User: How does this nanobody sit on its target, a mycobacterial protein of the 4'-phosphopantetheinyl transferase superfamily?

Target: MVGRSGAVRSVGIDAEPHDVLPNGVLDAISLPAERAELSRSMPAGLHWDRILFCAKEATYKAWFPLTERWLGFEDAHITFDADASGMTGRFRSRILIDPSALSGPPLTTLSGRWSVERGLVLTAIVL

Starting design: QVQLQESGGGLVQPGGSLRLSCAASGTFDKIPGLGWYRQAPGKERELVASINFRDFAMYAESVEGRFTISRDNVKNTLYLQMNSLKPEDTAMYYCRDGKSSSWGQGTQVTVSS

The predicted pose of the binder on its target:
Amino acid sequence: MVGRSGAVRSVGIDAEPHDVLPNGVLDAISLPAERAELSRSMPAGLHWDRILFCAKEATYKAWFPLTERWLGFEDAHITFDADASGMTGRFRSRILIDPSALSGPPLTTLSGRWSVERGLVLTAIVL
Amino acid sequence: QVQLQESGGGLVQPGGSLRLSCAASGTFDKIPGLGWYRQAPGKERELVASINFRDFAMYAESVEGRFTISRDNVKNTLYLQMNSLKPEDTAMYYCRDGKSSSWGQGTQVTVSS
């Protein structure tokens, strides 16, 4: 065997039902700019409120082991793109607070992927 | 501003257990994230545990496996079950809504023989 395991700094993964968030939750987990961007720029037919929540959770899950600091929902600005299928794509989490980690380079932007398949939303960040 | 009040601290021997409570003045179900912090003498406050509205919890490495965060949406109370306590867990403990800019009075936990 010639291969060796790759180094991974952190991982954040979230899985959610592909359905609307409960009333009031979107406002609590999103920035006004994020809501405007989702309503204008994203493929129709998906629950972007849930996808946004799923991406924010993946961001926190990747962030916390490297910082051991709170990252509130308003502390990250998430932007999305979609590939040709419209059912998968990438996202970026721009950190809006001190991006310093316990060790290693600061976490100014985290990059991840999203997908919707068979009633589930999945998001993943690998650093 | 949501008002949070901590209780349940005390003096305990190493290896002992305590359960902290945090009572909220409002409902928890719209608060997307809650956390417990601690501050030891001469140190900065540190996040110990967090829990989101889906009941997903994260823990600082120093407490993982020993502490359990939970919440009761009927009583609007956040809990921290602390087991296998060590002298380094001695600190003032605070609960916080992730959006709050102010801290409560906290509850003191002291672990000593």

Advisor: It rests against a largely helical surface and neighbouring loops. CDR2 supplies much of the contact, reaching target E16, F53, E57, Y60 and F64, while CDR1 lies against target A28, I29 and F73. The framework and CDR3 both meet target W70. Numbering is sequential along each chain, not an antibody scheme. All structures and binding effects here are computed and would need experimental confirmation.

User: Is G33V+S50V beneficial, detrimental or neutral?

Advisor: Strongly detrimental, by prediction. Binder S50 hydrogen-bonds to target Y60, and G33 grazes target W70 and F73. Valine cannot keep that hydrogen bond, which may matter, but the variant has no reliable pose to inspect.

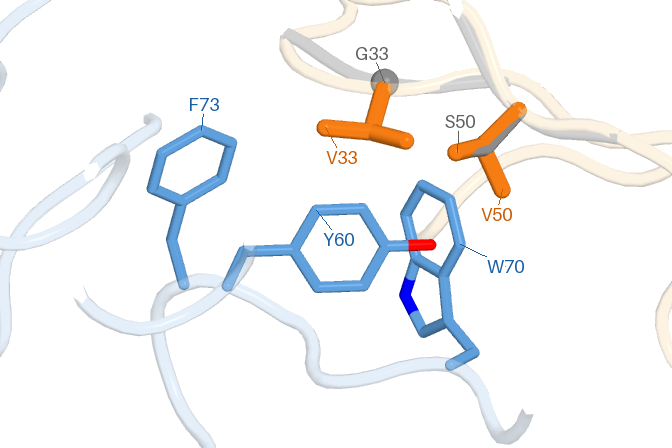
G33V+S50V overlaid on the earlier pose near target Y60, W70 and F73, with old side chains gray, new ones orange and target residues blue. These views use one predicted model apiece and draw its polar contacts as dashes; the description keeps to bonds found in a majority of the models.

User: Does S50F+F53S+Y59I weaken or strengthen the association?

Advisor: It is predicted to weaken it greatly, leaving the placement uncertain. Binder 50 loses its hydroxyl, and binder 53 loses the ring that rests on target V25 and F53. Binder Y59 only brushes target F64.

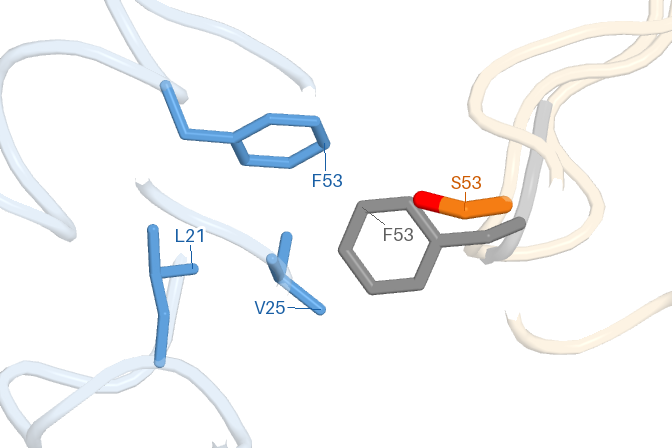
F53S overlaid on the earlier pose near target L21, V25 and F53.

User: Would F56E+M58D+G98R hurt binding?

Advisor: Yes, it's predicted to hurt badly, and no clear pose emerges. Binder F56 lies against target K61, M58 against target Y60, K61, F64 and P65, and G98's backbone bonds to target W70. Burying aspartate on M58's mostly nonpolar patch is plausibly costly.

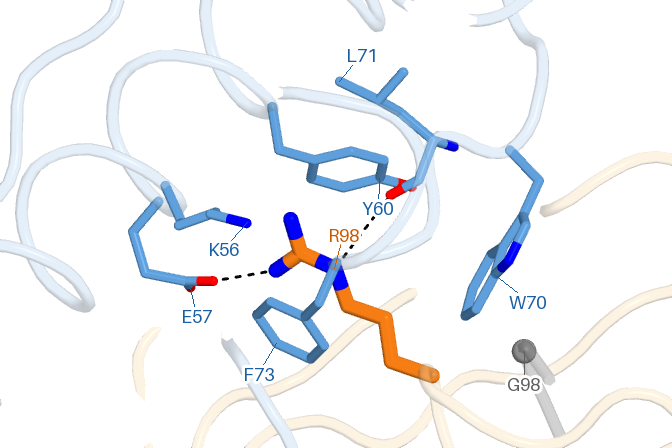
G98R with target E57, Y60, W70 and F73.

User: What does F53W+R54Q+F56I do to binding?

Advisor: It sharply impairs predicted binding. Glutamine cannot keep binder R54's salt bridge to target E16, and tryptophan may crowd target V25 and F53. Without a dependable pose, these remain guesses.

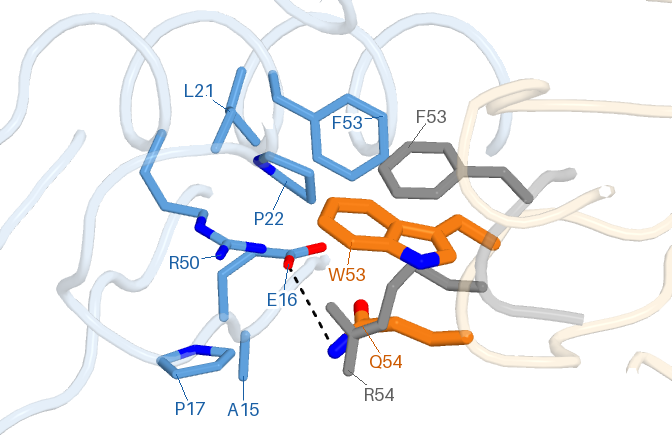
F53W+R54Q with target E16, R50 and F53.

User: Does F56M+M58F undermine what the working design does well?

Advisor: Yes, severely in the model, with no settled pose. Both positions stay hydrophobic, so shape may matter: a rigid ring could fit poorly where flexible M58 meets target Y60 and F64.

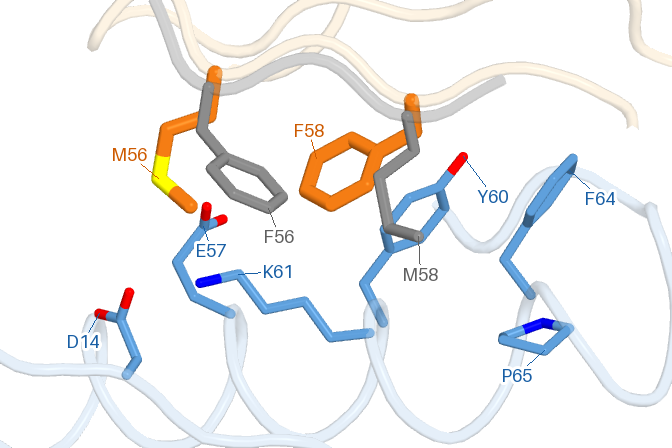
F56M+M58F with target Y60, K61, F64 and P65.

User: Is P32K+G98W the better binder?

Advisor: No, predicted far worse, and it cannot be placed reliably. Lysine brings charge to binder P32's nonpolar contact with target A28, I29 and F73, while tryptophan adds bulk beside target W70. Either could be responsible.

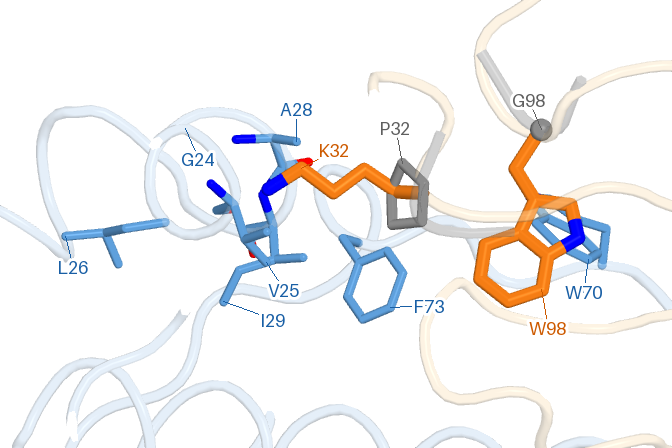
P32K+G98W overlaid on the earlier pose near target A28, I29, W70 and F73.

User: Which label fits P32L+N52K+M58W: beneficial, detrimental or neutral?

Advisor: Detrimental, by a wide predicted margin. Binder N52's hydrogen bond to target E57 gives way to a potential charge pair, yet no convincing pose forms. All three side chains grow, so crowding is possible.

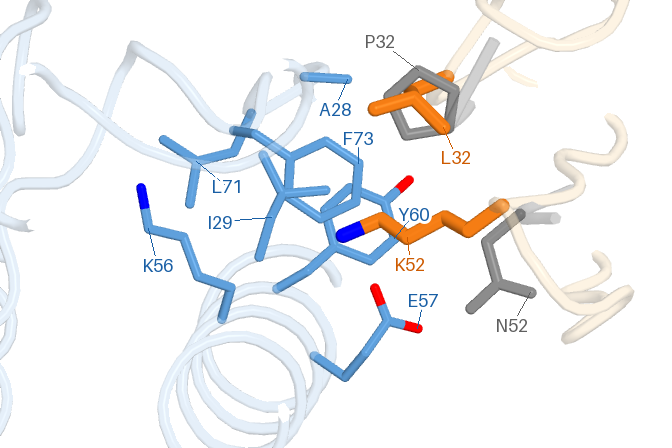
P32L+N52K with target I29, E57, Y60 and F73.

User: Does F53K+R54Y weaken or strengthen the association?

Advisor: It weakens it greatly in the prediction, leaving the pose unresolved. The binder gives up both its ring against target V25 and F53 and its salt bridge to target E16.

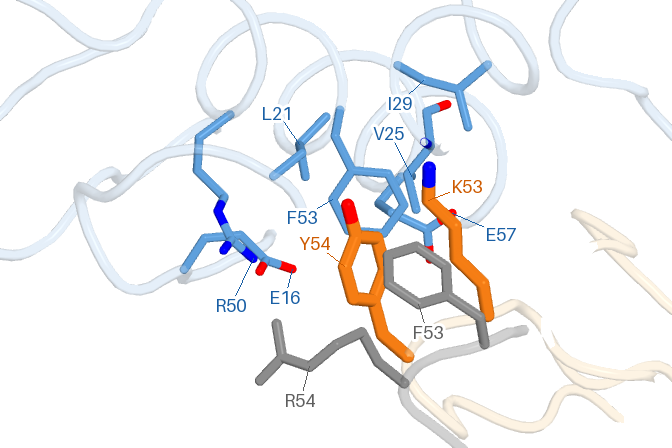
F53K+R54Y overlaid on the earlier pose near target E16, V25 and F53.

User: Would R54F+M58L hurt?

Advisor: Yes, it's predicted to hurt a lot. Phenylalanine removes the bridge to target E16, though also a possible repulsion from target R50, and leucine shortens the side chain facing target Y60 and F64. No trustworthy pose shows which matters.

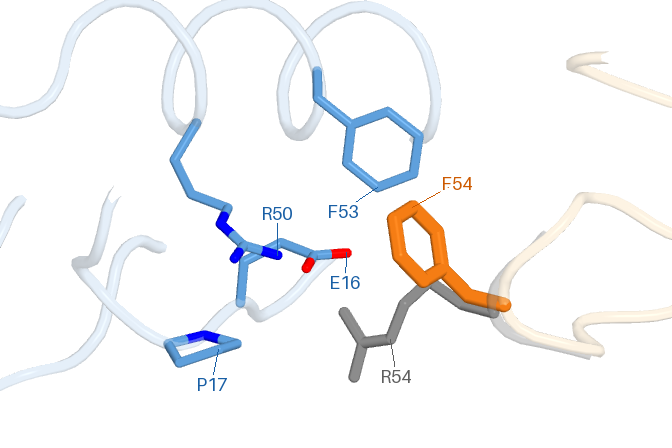
R54F overlaid on the earlier pose near target E16, R50 and F53.

User: What does G98I+K99Y do?

Advisor: It heavily impairs modelled binding, with no firm placement. Binder K99 hydrogen-bonds to the backbone of target A28, which tyrosine may not reproduce, and isoleucine could disturb G98's backbone bond to target W70. After this round, the starting sequence is still the working design.

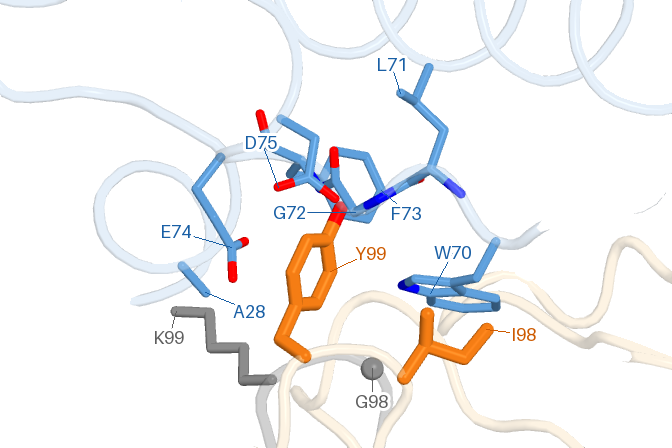
G98I+K99Y overlaid on the earlier pose near target A28, W70 and F73.

User: Does G33R+R54F undermine the working design?

Advisor: No, it is predicted to improve on it and becomes the working design. Where glycine hardly made contact, binder R33 forms a salt bridge with target E57 and lies against target Y60, W70 and F73. Arginine suits such a spot, offering a long stalk for the rings and a charged tip for the acid.

Binder F54 still touches target F53 but loses the E16 bridge. Binder S50's packing on target W70 and K99's bond to target A28 also go. R54F fared poorly alongside M58L, so R33 seems the likelier source of the gain, though it isn't tested alone.

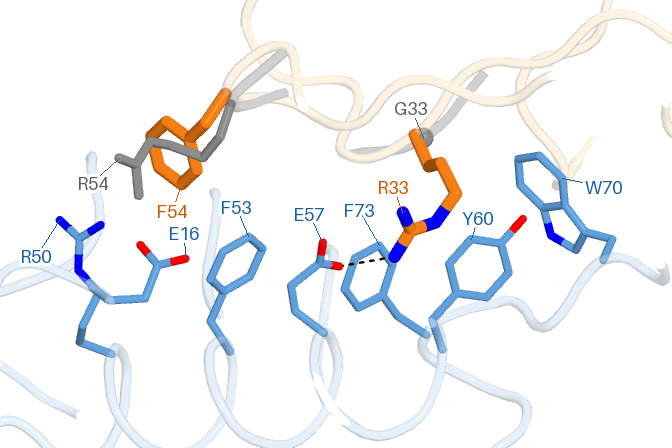
G33R+R54F with target E16, F53, E57, Y60, W70 and F73.

User: Is N52W+F54V+G98E the better binder?

Advisor: No, predicted much worse, without a credible pose. Tryptophan replaces binder N52's compact hydrogen bond to target E57, valine offers target F53 less surface, and glutamate may repel nearby target E74.

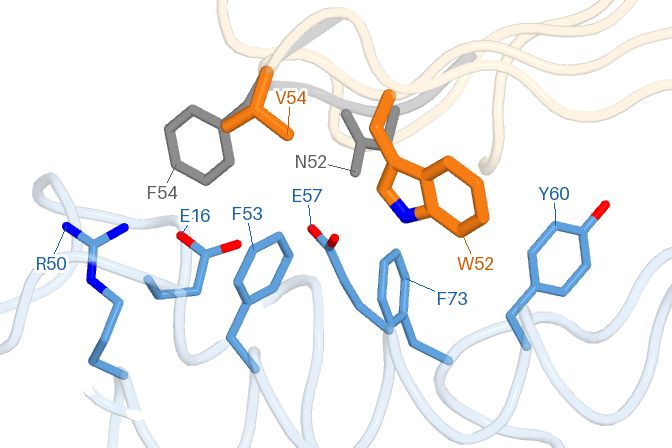
N52W+F54V with target F53, E57 and Y60.

User: Is S50Y+M58V beneficial, detrimental or neutral?

Advisor: Highly detrimental, as computed, and the pose is uncertain. Tyrosine keeps a hydroxyl but probably cannot position it for target Y60 as serine does. Valine may fall short of the target patch that M58 covers.

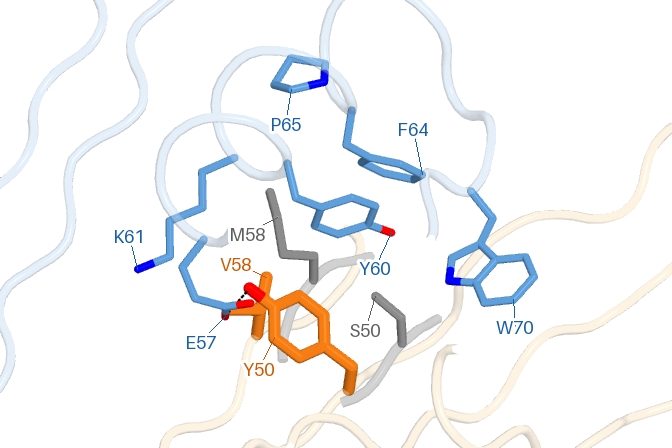
S50Y+M58V with target Y60, K61, F64 and W70.

User: Does L34M+F54K+M58L weaken or strengthen the association?

Advisor: It is predicted to strengthen it greatly, and all three edits carry forward. Binder K54 restores the bridge to target E16 and touches target F53, despite nearby target R50. Binder L58 keeps target Y60, K61 and F64 but loses P65, and M34, like leucine, only skims target W70. Binder R33 gains a hydrogen bond to the backbone of target L71.

The restored bridge is a plausible contributor, though the edits aren't separated. M58L also appeared in a poor variant, so its context seems to matter.

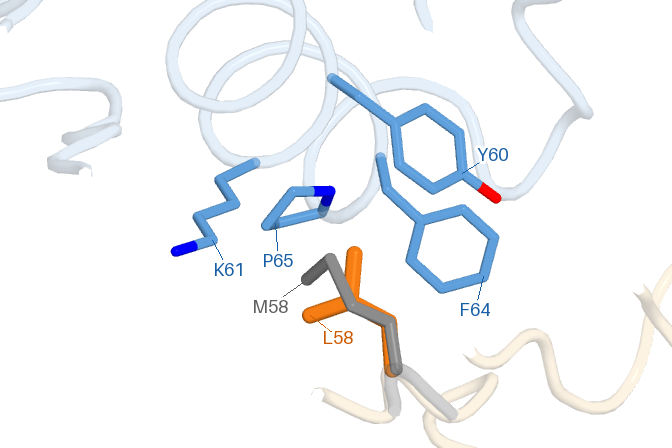
M58L with target Y60, K61, F64 and P65.

User: Would R33Y+Y59V hurt?

Advisor: Yes, it's predicted to hurt considerably. Binder Y33 hydrogen-bonds to target E57 and touches Y60 and F73, but loses the salt bridge, the W70 packing and the L71 bond. Binder 59 remains marginal. New contacts from binder Y37 to target W70 and binder K54 to target A15's backbone apparently don't compensate.

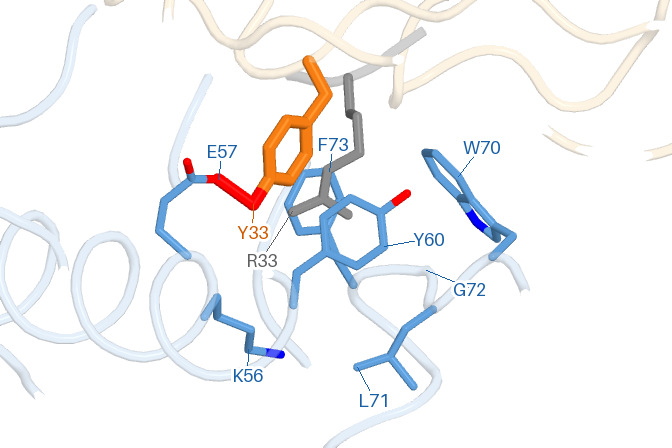
R33Y with target E57, Y60, W70, L71 and F73.

User: What does R33L+F53G do?

Advisor: It drastically impairs predicted binding, and no stable placement emerges. Leucine cannot make R33's polar links to target E57 and L71, and glycine leaves nothing to cover target V25 and F53.

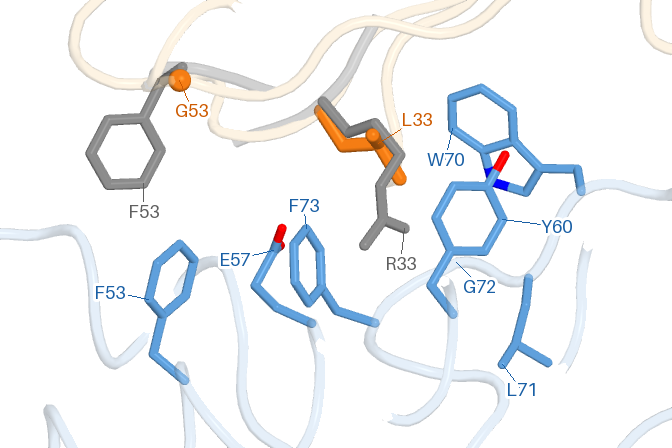
R33L+F53G with target F53, E57, W70 and L71.

User: Does L58F+D97S undermine the working design?

Advisor: Yes, the predicted loss is large. Binder F58 meets the same target residues as leucine, and S97 loses a faint touch on target W70. Binder Y37 gains packing there, but R33 loses its bond to target L71 and S50 its packing on target Y60. The ring may shift the binder slightly, though the contacts hardly explain so big a drop.

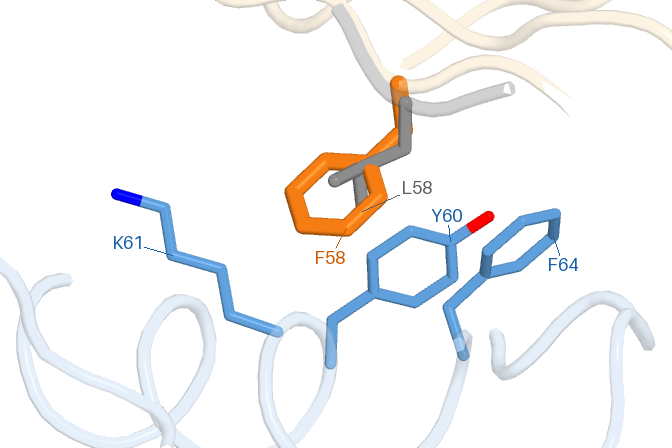
L58F with target Y60, K61 and F64.

User: Is P32V+F56S the better binder?

Advisor: Yes, predicted better, and both edits are kept. Binder V32 holds target I29 and F73 but lets go of A28, while S56 only grazes target K61, where phenylalanine packed. These reduced contacts don't explain the gain.

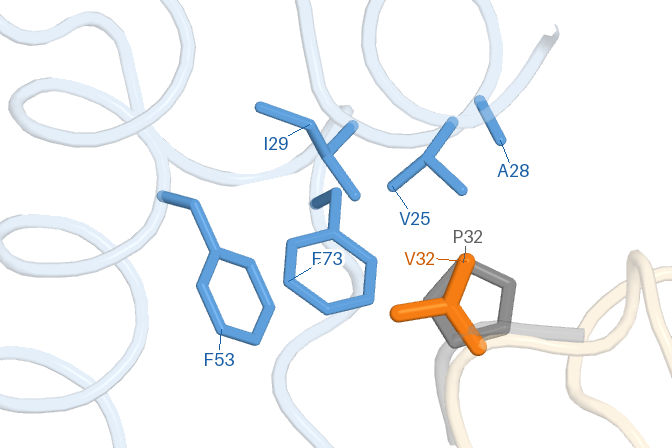
P32V with target A28, I29 and F73.

User: Which design is best overall, and what does this target want?

Advisor: The best carries P32V+G33R+L34M+R54K+F56S+M58L. It has a confidently modelled interface and is predicted to bind far better than the start.

Final design: QVQLQESGGGLVQPGGSLRLSCAASGTFDKIVRMGWYRQAPGKERELVASINFKDSALYAESVEGRFTISRDNVKNTLYLQMNSLKPEDTAMYYCRDGKSSSWGQGTQVTVSS

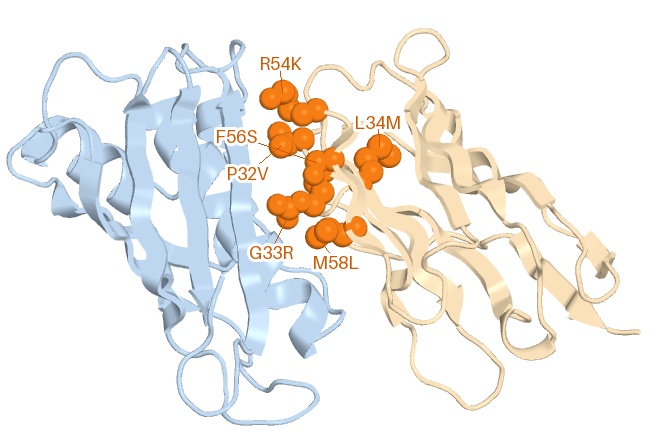
The final complex, with the target pale blue, the binder pale orange and changed side chains as orange spheres.

The predictions favor arginine at binder 33, pairing with target E57 among Y60, W70 and F73, and lysine at 54, reaching target E16. Small polar residues suit binder 50 and 52, which hydrogen-bond to target Y60 and E57. Hydrophobic contact comes from binder V32 on target I29 and F73, F53 on target P22, V25 and F53, L58 on target Y60 and F64, and framework L47 on target F64 and W70. Binder 56 needs no ring.

The predictions disfavor variants with rings at binder 50, 52 or 58, replacements for R33 or F53, or any side chain tried at G98. Since edits always come in groups, these warnings apply most firmly to the combinations tried.